# Antibody substitutions against BolA-like protein 2

The antibody Fv studied here covers a largely helical surface of BolA-like protein 2, where aspartates and glutamates lie among lysines, leucines, a glutamine and a tyrosine. All structures and effects on binding are computed estimates, not measurements.

Target sequence: MELSADYLREKLRQDLEAEHVEVEDTTLNRCATSFRVLVVSAKFEGKPLLQRHRLVNECLAEELPHIHAFEQKTLTPEQWTRQRRE

Starting design: VH: QVQLVQSGAEVKKPGSSVKVSCKASGGSFSNSLWIWVRQAPGQGLEWMGRIKLVLDTINYAQKFQGRVTITADKSTTTAYMELSSLRSEDTAVYYCARRGTEPFNMAIADWGQGTLVTVSS VL: DIQMTQSPSTLSASVGDRVTITCRASQSISDFLAWYQQKPGKAPKLLIYKTSSLQSGVPSRFSGSGSGTEFTLTISSLQPDDFATYYCQQTLSYPRTFGQGTKLEIK

Predicted complex (target, then binder):
């Protein structure tokens, strides 16, 4: 079965020049397709949370209408380094 | 479908620059991934670079790094490719293109008609 | 850069034939592969993306398969309109390189 997680990961990585991307398929057995993503990119530096999420949404504009539930976490490289120590 | 209309053919001398325009109608201009591909006479396709304006991300093939500049103007829905320090081997048809809109489609679905640039002394 | 190598460079076939064109990548590209058709004086036309997904408006006689480093484009029953040059392209990483092309000629 082809999973779309790989394509989301590569699209996010390439289009946002991300240092790190994690994509989790969170689809439940009786629910429509759902994903959770973590994106680490220097493109997020100096941006408030809402603006960082807009960049992800713009990257995935063609895919989001086909995703039932989409959760995202957007970190700068510094934030990612700090979070890994916890 | 998106329609991409490119500027007309040009004849250039070695050492000069060329700027090819590509006007889009339809689709999201800023969210689109704009791609430039060239093809020398009788040769294959060569990927040059791309821009995604909304993300402020640009990537050039190493071969063209330093000579190519890809830009876009949201107010006119037009993308541009400028190639400097032209040589005879830069004679080619230059295509602008855009990525497909199908979910999970990372291939090039929409192509301009091409712009022939001839570099001759 | 990932090199894409097509074979054969030129293929002669007759209307009605089944033809197969092969594309090899210098390293694994998973299923990030596209196929294009180009006729003289025209821009390329997308046929297949993601190895086997048929682009809208492309006849079902075109099909693609493969994974990793080896991929094929198959035309099940060649039509007069299919005589053209075919290119593969990896879509995994930048620069998204093309194969050198396969010219399909009438026999």
């Amino acid at each position: 079965m082809e999973l779309s997680a790989d394509y989301l990961r590569e699209k996010l990585r390439q289009d946002l020049e991300a240092e790190h991307v994690e994509v989790e398929d969170t689809t439940l057995n009786r629910c429509a397709t759902s994903f959770r993503v973590l994106v680490v990119s220097a493109k997020f530096e100096g941006k408030p949370l809402l603006q960082r999420h807009r960049l992800v949404n713009e990257c995935l504009a063609e895919e989001l209408p086909h995703i039932h539930a989409f959760e995202q976490k957007t970190l700068t490289p510094e934030q990612w380094t700090r979070q890994r120590r916890e | 479908q998106v329609q991409l209309v490119q500027s007309g053919a040009e004849v250039k001398k070695p050492g000069s620059s060329v700027k090819v325009s590509c006007k889009a109608s339809g689709g999201s201009f800023s969210n689109s991934l704009w791609i430039w591909v060239r093809q020398a006479p009788g040769q294959g396709l060569e990927w040059m670079g791309r821009i995604k304006l909304v993300l402020d991300t640009i990537n050039y093939a190493q071969k063209f790094q330093g000579r190519v500049t890809i830009t876009a103007d949201k107010s006119t829905t037009t993308a541009y490719m400028e190639l400097s320090s032209l040589r005879s081997e830069d004679t080619a048809v230059y295509y602008c293109a855009r990525r497909g809109t199908e979910p999970f489609n990372m291939a090039i679905a929409d192509w301009g008609q091409g712009t022939l640039v001839t570099v001759s002394s | 850069d990932i090199q894409m190598t097509q074979s054969p460079s030129t293929l002669s076939a007759s209307v009605g034939d089944r033809v197969t064109i092969t594309c090899r990548a210098s390293q694994s590209i998973s299923d990030f592969l596209a196929w294009y058709q180009q006729k003289p004086g025209k821009a390329p036309k997308l046929l297949i993306y993601k190895t086997s997904s048929l682009q809208s408006g492309v006849p079902s006689r075109f099909s693609g398969s493969g994974s990793g480093t080896e991929f094929t484009l198959t035309i099940s029953s060649l039509q007069p309109d299919d005589f053209a040059t075919y290119y593969c392209q990896q879509t995994l990483s930048y620069p998204r390189t093309f194969g050198q092309g396969t010219k399909l000629e009438i026999k």

Numbering is sequential along each chain. Binder residues are marked heavy or light, and each round alters the parent, the best design so far.

## Round 1: heavy Leu55→Val

Is heavy Leu55→Val predicted to favour binding?

Result: It is neutral, and the parent stays. In CDR-H2, leucine touches target Asp15, Leu16, Leu55 and Cys59. The shorter valine reaches only the leucines, which may be the hydrophobic contact that matters.

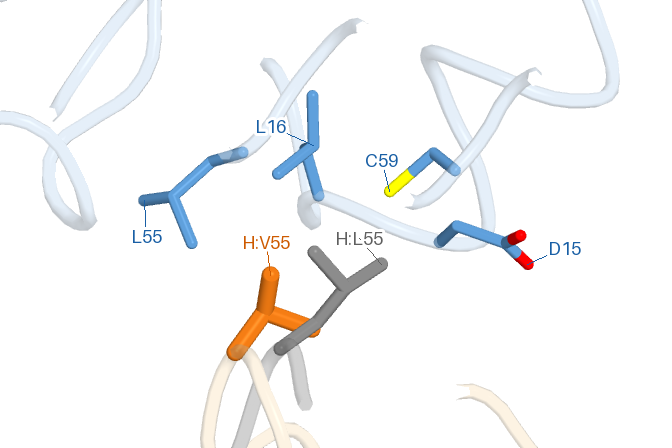
Heavy Leu55→Val, with the old side chain gray, the new one orange, and target Asp15, Leu16, Leu55 and Cys59 blue. Dashes in these pictures mark polar contacts in a single prediction; the text goes by what most predictions agree on, which may be fewer bonds.

## Round 2: heavy Phe104→Gly + light Leu92→Lys

Would this pair be expected to raise or lower binding?

Result: Raise it, most likely, and both substitutions carry forward. In CDR-H3, glycine gives up phenylalanine's contacts with target Ser4, Leu8 and Glu63, and meets Tyr7 through a backbone hydrogen bond instead of a ring. In CDR-L3, lysine keeps leucine's contacts and adds a salt bridge to target Glu10. Either change could explain the gain.

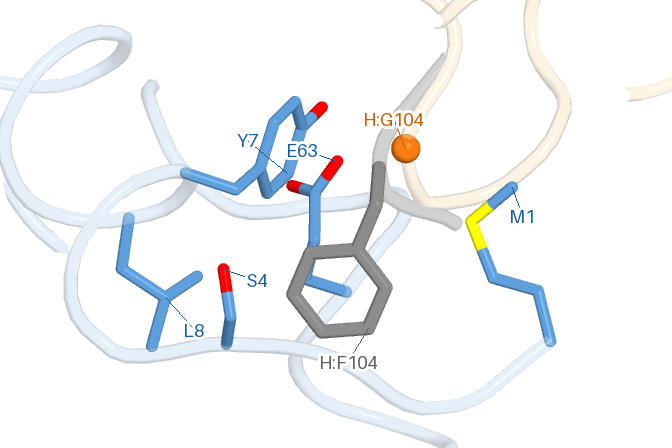
Heavy Phe104→Gly beside target Ser4, Tyr7, Leu8 and Glu63.

## Round 3: heavy Asp56→His + heavy Ile58→Tyr

Is this variant's predicted binding better, worse or the same?

Result: About the same, so the parent stays. These CDR-H2 positions hydrogen-bond to target Lys43 and Glu17, respectively, before and after. Both use their backbone, which probably explains the tolerance.

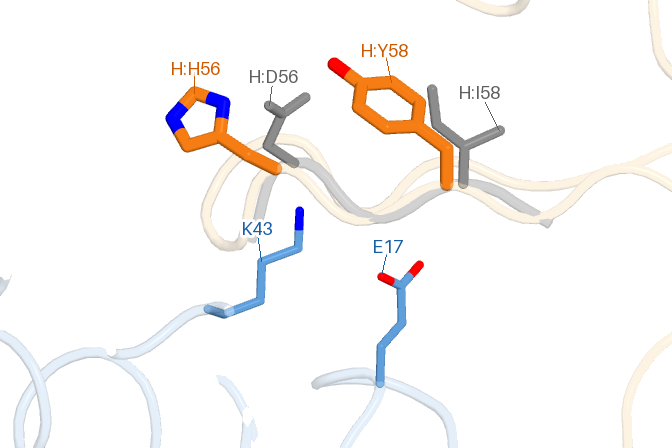
Heavy Asp56→His + heavy Ile58→Tyr near target Glu17 and Lys43.

## Round 4: light Lys92→Leu + light Tyr94→Phe

Is this variant predicted to bind more tightly than the parent?

Result: No, less tightly, and it is dropped. Leucine still touches target Glu10 but cannot form the salt bridge, while phenylalanine rests against target Gln14 as tyrosine does. The lost charge pair is the likelier cause, though the missing hydroxyl may contribute.

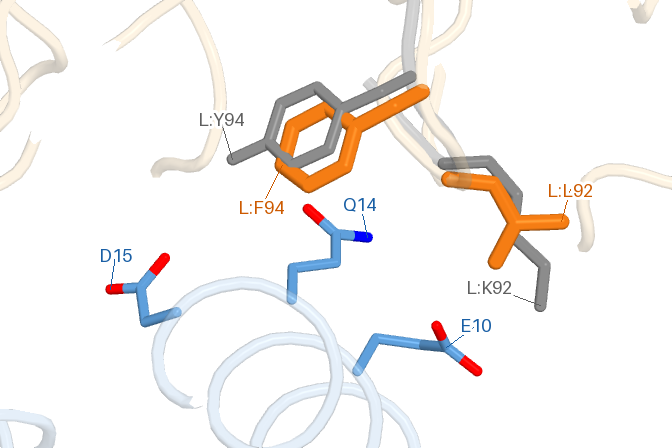
Light Lys92→Leu + light Tyr94→Phe with target Glu10, Gln14 and Asp15.

## Round 5: light Phe32→Leu + light Lys50→Gly

Does this pair give better predicted affinity?

Result: No, about equal, and neither is kept. The CDR-L1 phenylalanine covers target Asp6, Tyr7 and Glu10, whereas leucine reaches only Glu10. Glycine removes CDR-L2's glancing contact with target Met1, Ser4 and Tyr7. Elsewhere, heavy Lys52 loses packing against target Asp15, and heavy Gly104 gains a backbone hydrogen bond to target Glu63, perhaps compensating.

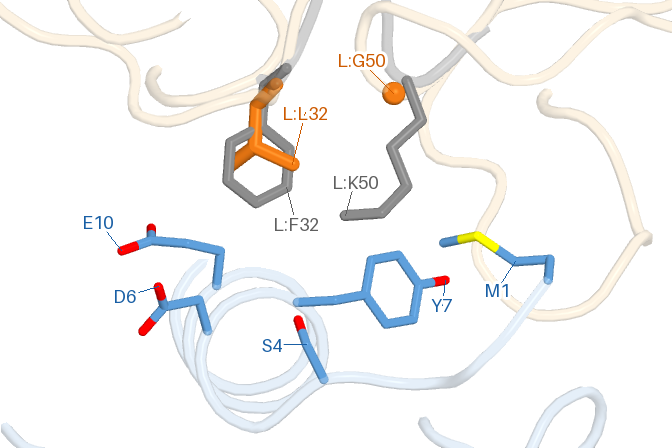
Light Phe32→Leu + light Lys50→Gly with target Met1, Ser4, Asp6, Tyr7 and Glu10.

## Round 6: heavy Lys52→Ile

Is heavy Lys52→Ile a favourable change for modelled binding?

Result: Neither favourable nor harmful, so the parent stays. Isoleucine keeps this CDR-H2 contact with target Asp15 but loses the salt bridge. Heavy Thr57 loses its contact with target Leu16, and heavy Ile58 its bond to target Glu17. A new hydrogen bond from light Tyr94 to target Asp15 may offset these losses.

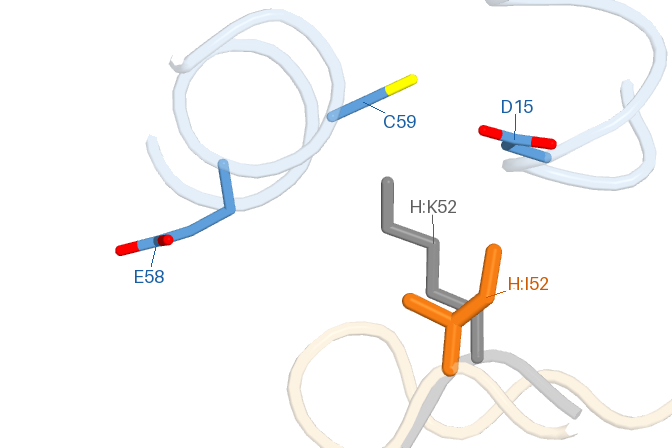
Heavy Lys52→Ile near target Asp15, Glu58 and Cys59.

## Round 7: heavy Asn31→Arg + light Ser53→Thr

Should these substitutions be expected to raise or lower binding?

Result: Most likely raise it, and the variant becomes the parent. In CDR-H1, asparagine's hydrogen bond to the backbone of target Glu58 gives way to a salt bridge with its carboxylate. Light position 53 makes no lasting target contact either way. Arginine is the more obvious candidate, but the pairing leaves the credit unsettled.

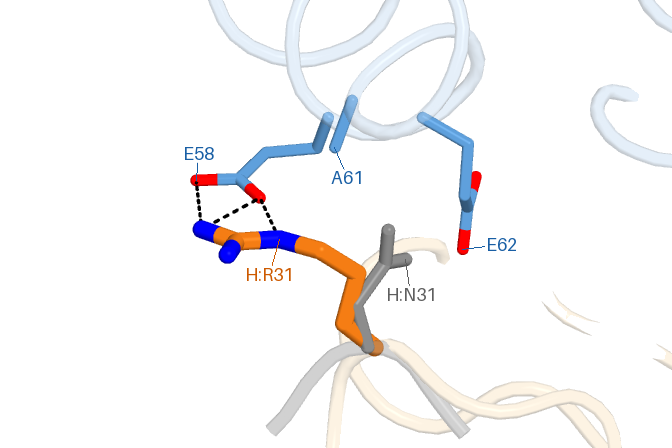
Heavy Asn31→Arg beside target Glu58, Ala61 and Glu62.

## Round 8: heavy Arg50→Tyr + heavy Gly104→Ile

Is computed binding better, worse or the same with this pair?

Result: Worse, and both are discarded. The CDR-H2 arginine hydrogen-bonds to the backbone of target Gln14, whereas tyrosine only grazes Gln14 and Glu17. Isoleucine adds packing against target Met1 and Tyr7 and a backbone bond to Glu63. Losing arginine's bond, along with heavy Thr57's contact with target Leu16, may outweigh those additions.

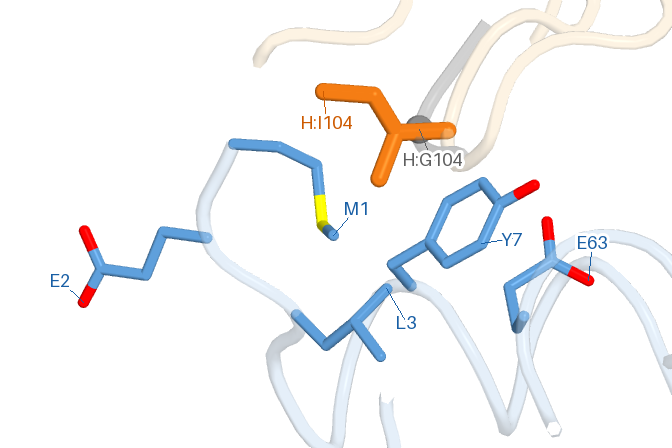
Heavy Gly104→Ile with target Met1, Tyr7 and Glu63.

## Round 9: heavy Pro103→Phe

Does heavy Pro103→Phe make predicted binding tighter?

Result: No, weaker, so proline stays. Proline touches target His66, and phenylalanine also reaches Met1, Leu3 and Glu63, but light Phe32 loses contact with target Tyr7. Proline's rigid ring may hold CDR-H3 in a shape worth more than the added surface.

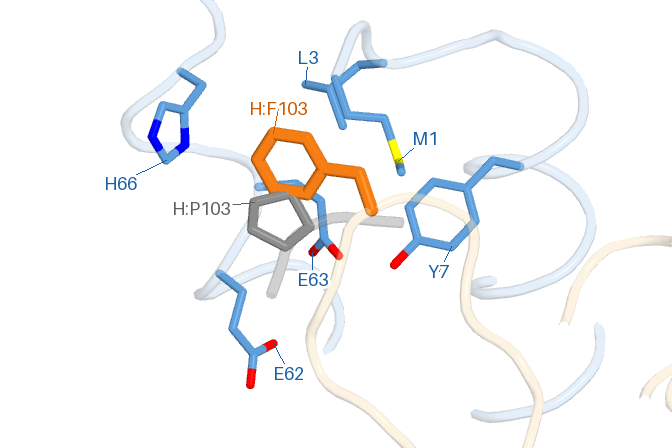
Heavy Pro103→Phe among target Met1, Leu3, Tyr7, Glu63 and His66.

## Round 10: light Arg96→Trp

Does light Arg96→Trp give better computed affinity?

Result: Yes, and it carries forward. Both residues hydrogen-bond from CDR-L3 to target Gln14, so the contacts do not explain the gain. Possibly a neutral, stiffer indole costs less to bury than a charged, flexible arginine.

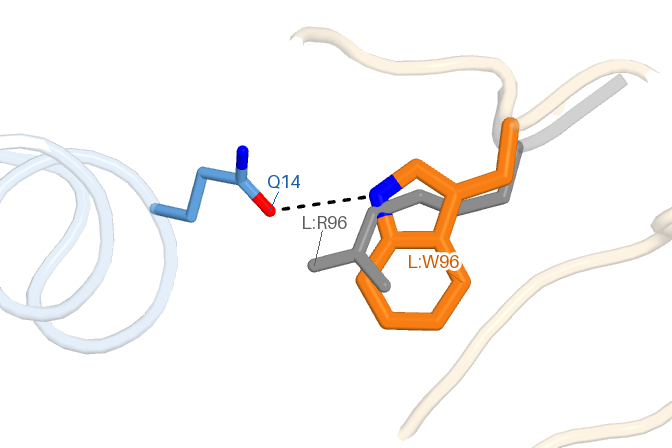
Light Arg96→Trp beside target Gln14.

## Round 11: heavy Lys52→Tyr + heavy Gly104→Asp

Is this pair predicted to be favourable for binding?

Result: No, strongly unfavourable, and it is dropped. Tyrosine touches target Asp15 without a salt bridge, and aspartate settles against target Tyr7. Heavy Arg31 loses its bridge to target Glu58, and heavy Leu55 trades target Asp15 and Cys59 for Lys43, although heavy Arg50 and Thr57 gain polar bonds to target Glu17. Since round 6 tolerates losing the lysine, tyrosine's bulk or aspartate's charge near an acidic surface seems the likelier problem.

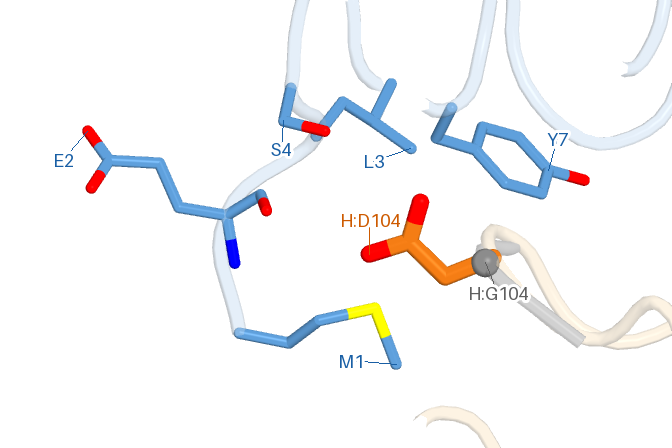
Heavy Gly104→Asp near target Met1, Glu2, Leu3, Ser4 and Tyr7.

## Round 12: light Phe32→Tyr

Would light Phe32→Tyr be expected to raise or lower binding?

Result: Neither, most likely, and the parent stays. The ring still lies against target Tyr7 and Glu10, and tyrosine now hydrogen-bonds to the side chain and backbone of target Asp6. These bonds may merely replace bonds to water.

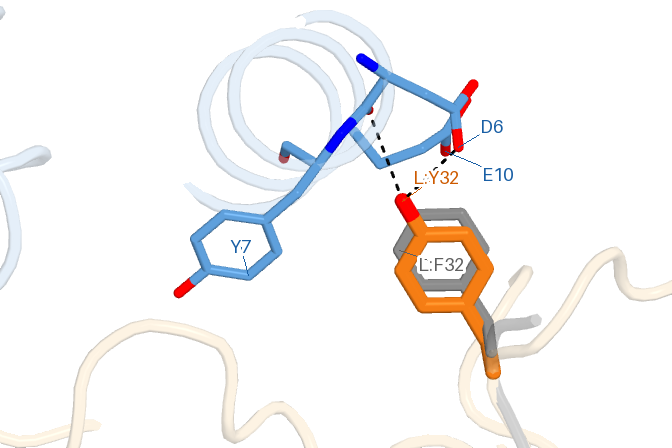
Light Phe32→Tyr with target Asp6, Tyr7 and Glu10.

## Round 13: heavy Gly104→Ile

Is heavy Gly104→Ile alone better, worse or the same for predicted binding?

Result: About the same, so glycine remains. Isoleucine keeps the backbone bond to target Tyr7 and leans against target Met1 and Tyr7, while light Lys50 also settles against that tyrosine. This neutrality points to heavy Arg50→Tyr as the liability in round 8, although the parent has since changed.

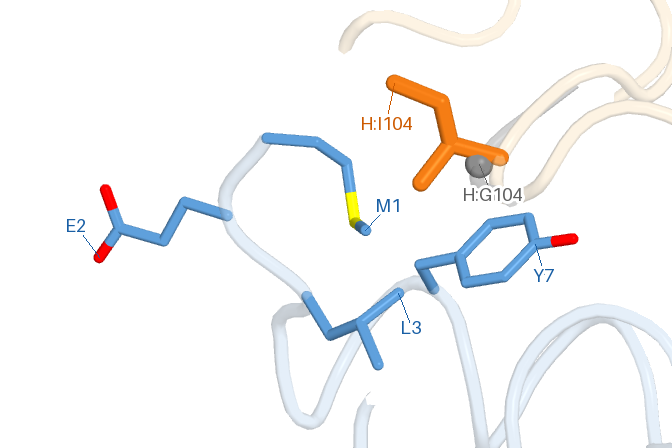
Heavy Gly104→Ile beside target Met1, Glu2, Leu3 and Tyr7.

## Round 14: heavy Arg31→Trp + light Lys92→Leu

Is this variant expected to bind more tightly than the parent?

Result: No, far less tightly, and it is discarded. Tryptophan still touches target Glu58 and leucine still touches target Glu10, but both salt bridges vanish, as does arginine's contact with target Ala61. Covering carboxylates without supplying a countercharge is a plausible cause.

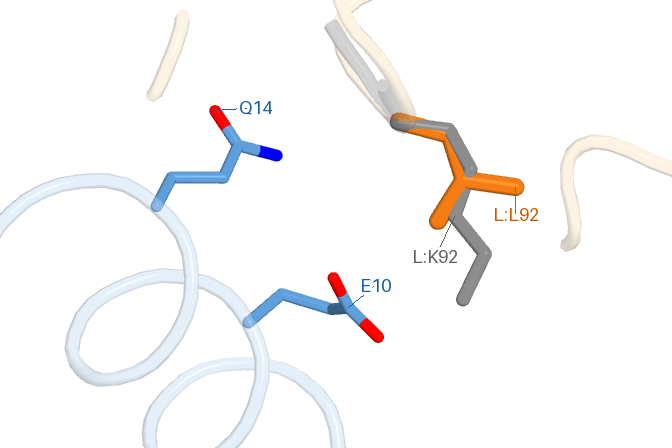
Light Lys92→Leu near target Glu10 and Gln14.

## Round 15: heavy Ile58→Leu

Does heavy Ile58→Leu improve modelled affinity?

Result: No, it is about equal, and the parent stays. A faint contact with target Glu17 becomes a backbone hydrogen bond. As in round 3, the side chain here seems to matter little.

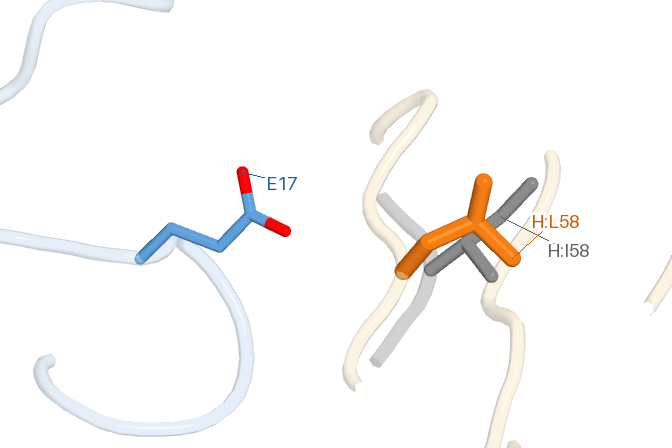
Heavy Ile58→Leu beside target Glu17.

## Round 16: heavy Arg31→Asn + heavy Val54→Ile

Are these substitutions predicted to favour binding?

Result: They are neutral, and neither is kept. Asparagine trades the salt bridge to target Glu58 and the Ala61 contact for a bond to Glu58's backbone. In CDR-H2, isoleucine touches that glutamate just as valine does. Either isoleucine compensates or the salt bridge matters less than round 7 suggests.

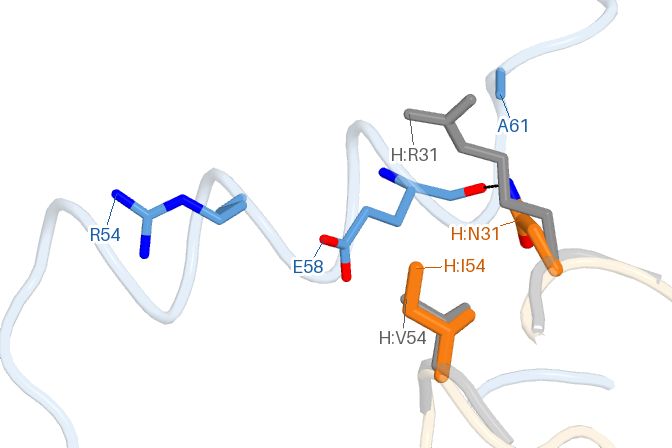
Heavy Arg31→Asn + heavy Val54→Ile with target Arg54, Glu58 and Ala61.

## What this target wants

The best design comes from round 10 and is predicted to bind far better than the start, with a confidently modelled interface. It carries heavy Asn31→Arg + heavy Phe104→Gly + light Ser53→Thr + light Leu92→Lys + light Arg96→Trp.

Final design: VH: QVQLVQSGAEVKKPGSSVKVSCKASGGSFSRSLWIWVRQAPGQGLEWMGRIKLVLDTINYAQKFQGRVTITADKSTTTAYMELSSLRSEDTAVYYCARRGTEPGNMAIADWGQGTLVTVSS VL: DIQMTQSPSTLSASVGDRVTITCRASQSISDFLAWYQQKPGKAPKLLIYKTSTLQSGVPSRFSGSGSGTEFTLTISSLQPDDFATYYCQQTKSYPWTFGQGTKLEIK

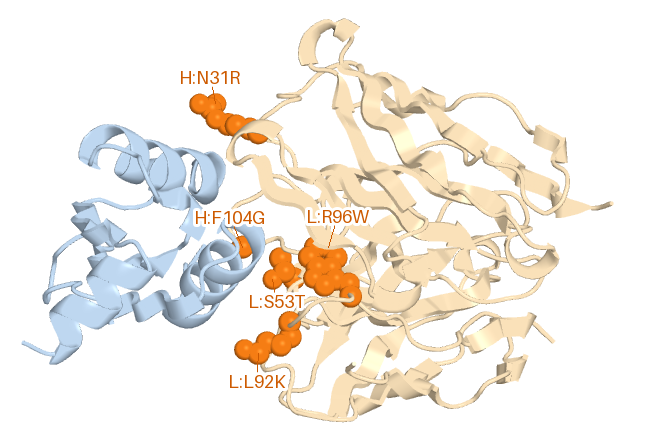
The final complex, with the target pale blue, the binder pale orange and side chains that differ from the start as orange spheres.

The predictions favour positive side chains facing the target's glutamates: light Lys92 at target Glu10 and, less certainly, heavy Arg31 at target Glu58, though neither is tested alone. Around target Gln14 they favour tryptophan at light 96 and, apparently, the hydrogen bond of heavy Arg50. Heavy 103 prefers proline to phenylalanine, heavy 104 accepts glycine or isoleucine, and heavy 55 meets the target's leucines with either leucine or valine. Heavy Arg99 bridges to target Asp15 and heavy Met106 lies against target Tyr7 and Lys11, but both remain untested.

The predictions discourage hydrophobic replacements at heavy 31 and light 92 together, and tyrosine at heavy 52 combined with aspartate at heavy 104. Extra contacts alone, whether at the target's N-terminus or its Asp6, bring no predicted gain.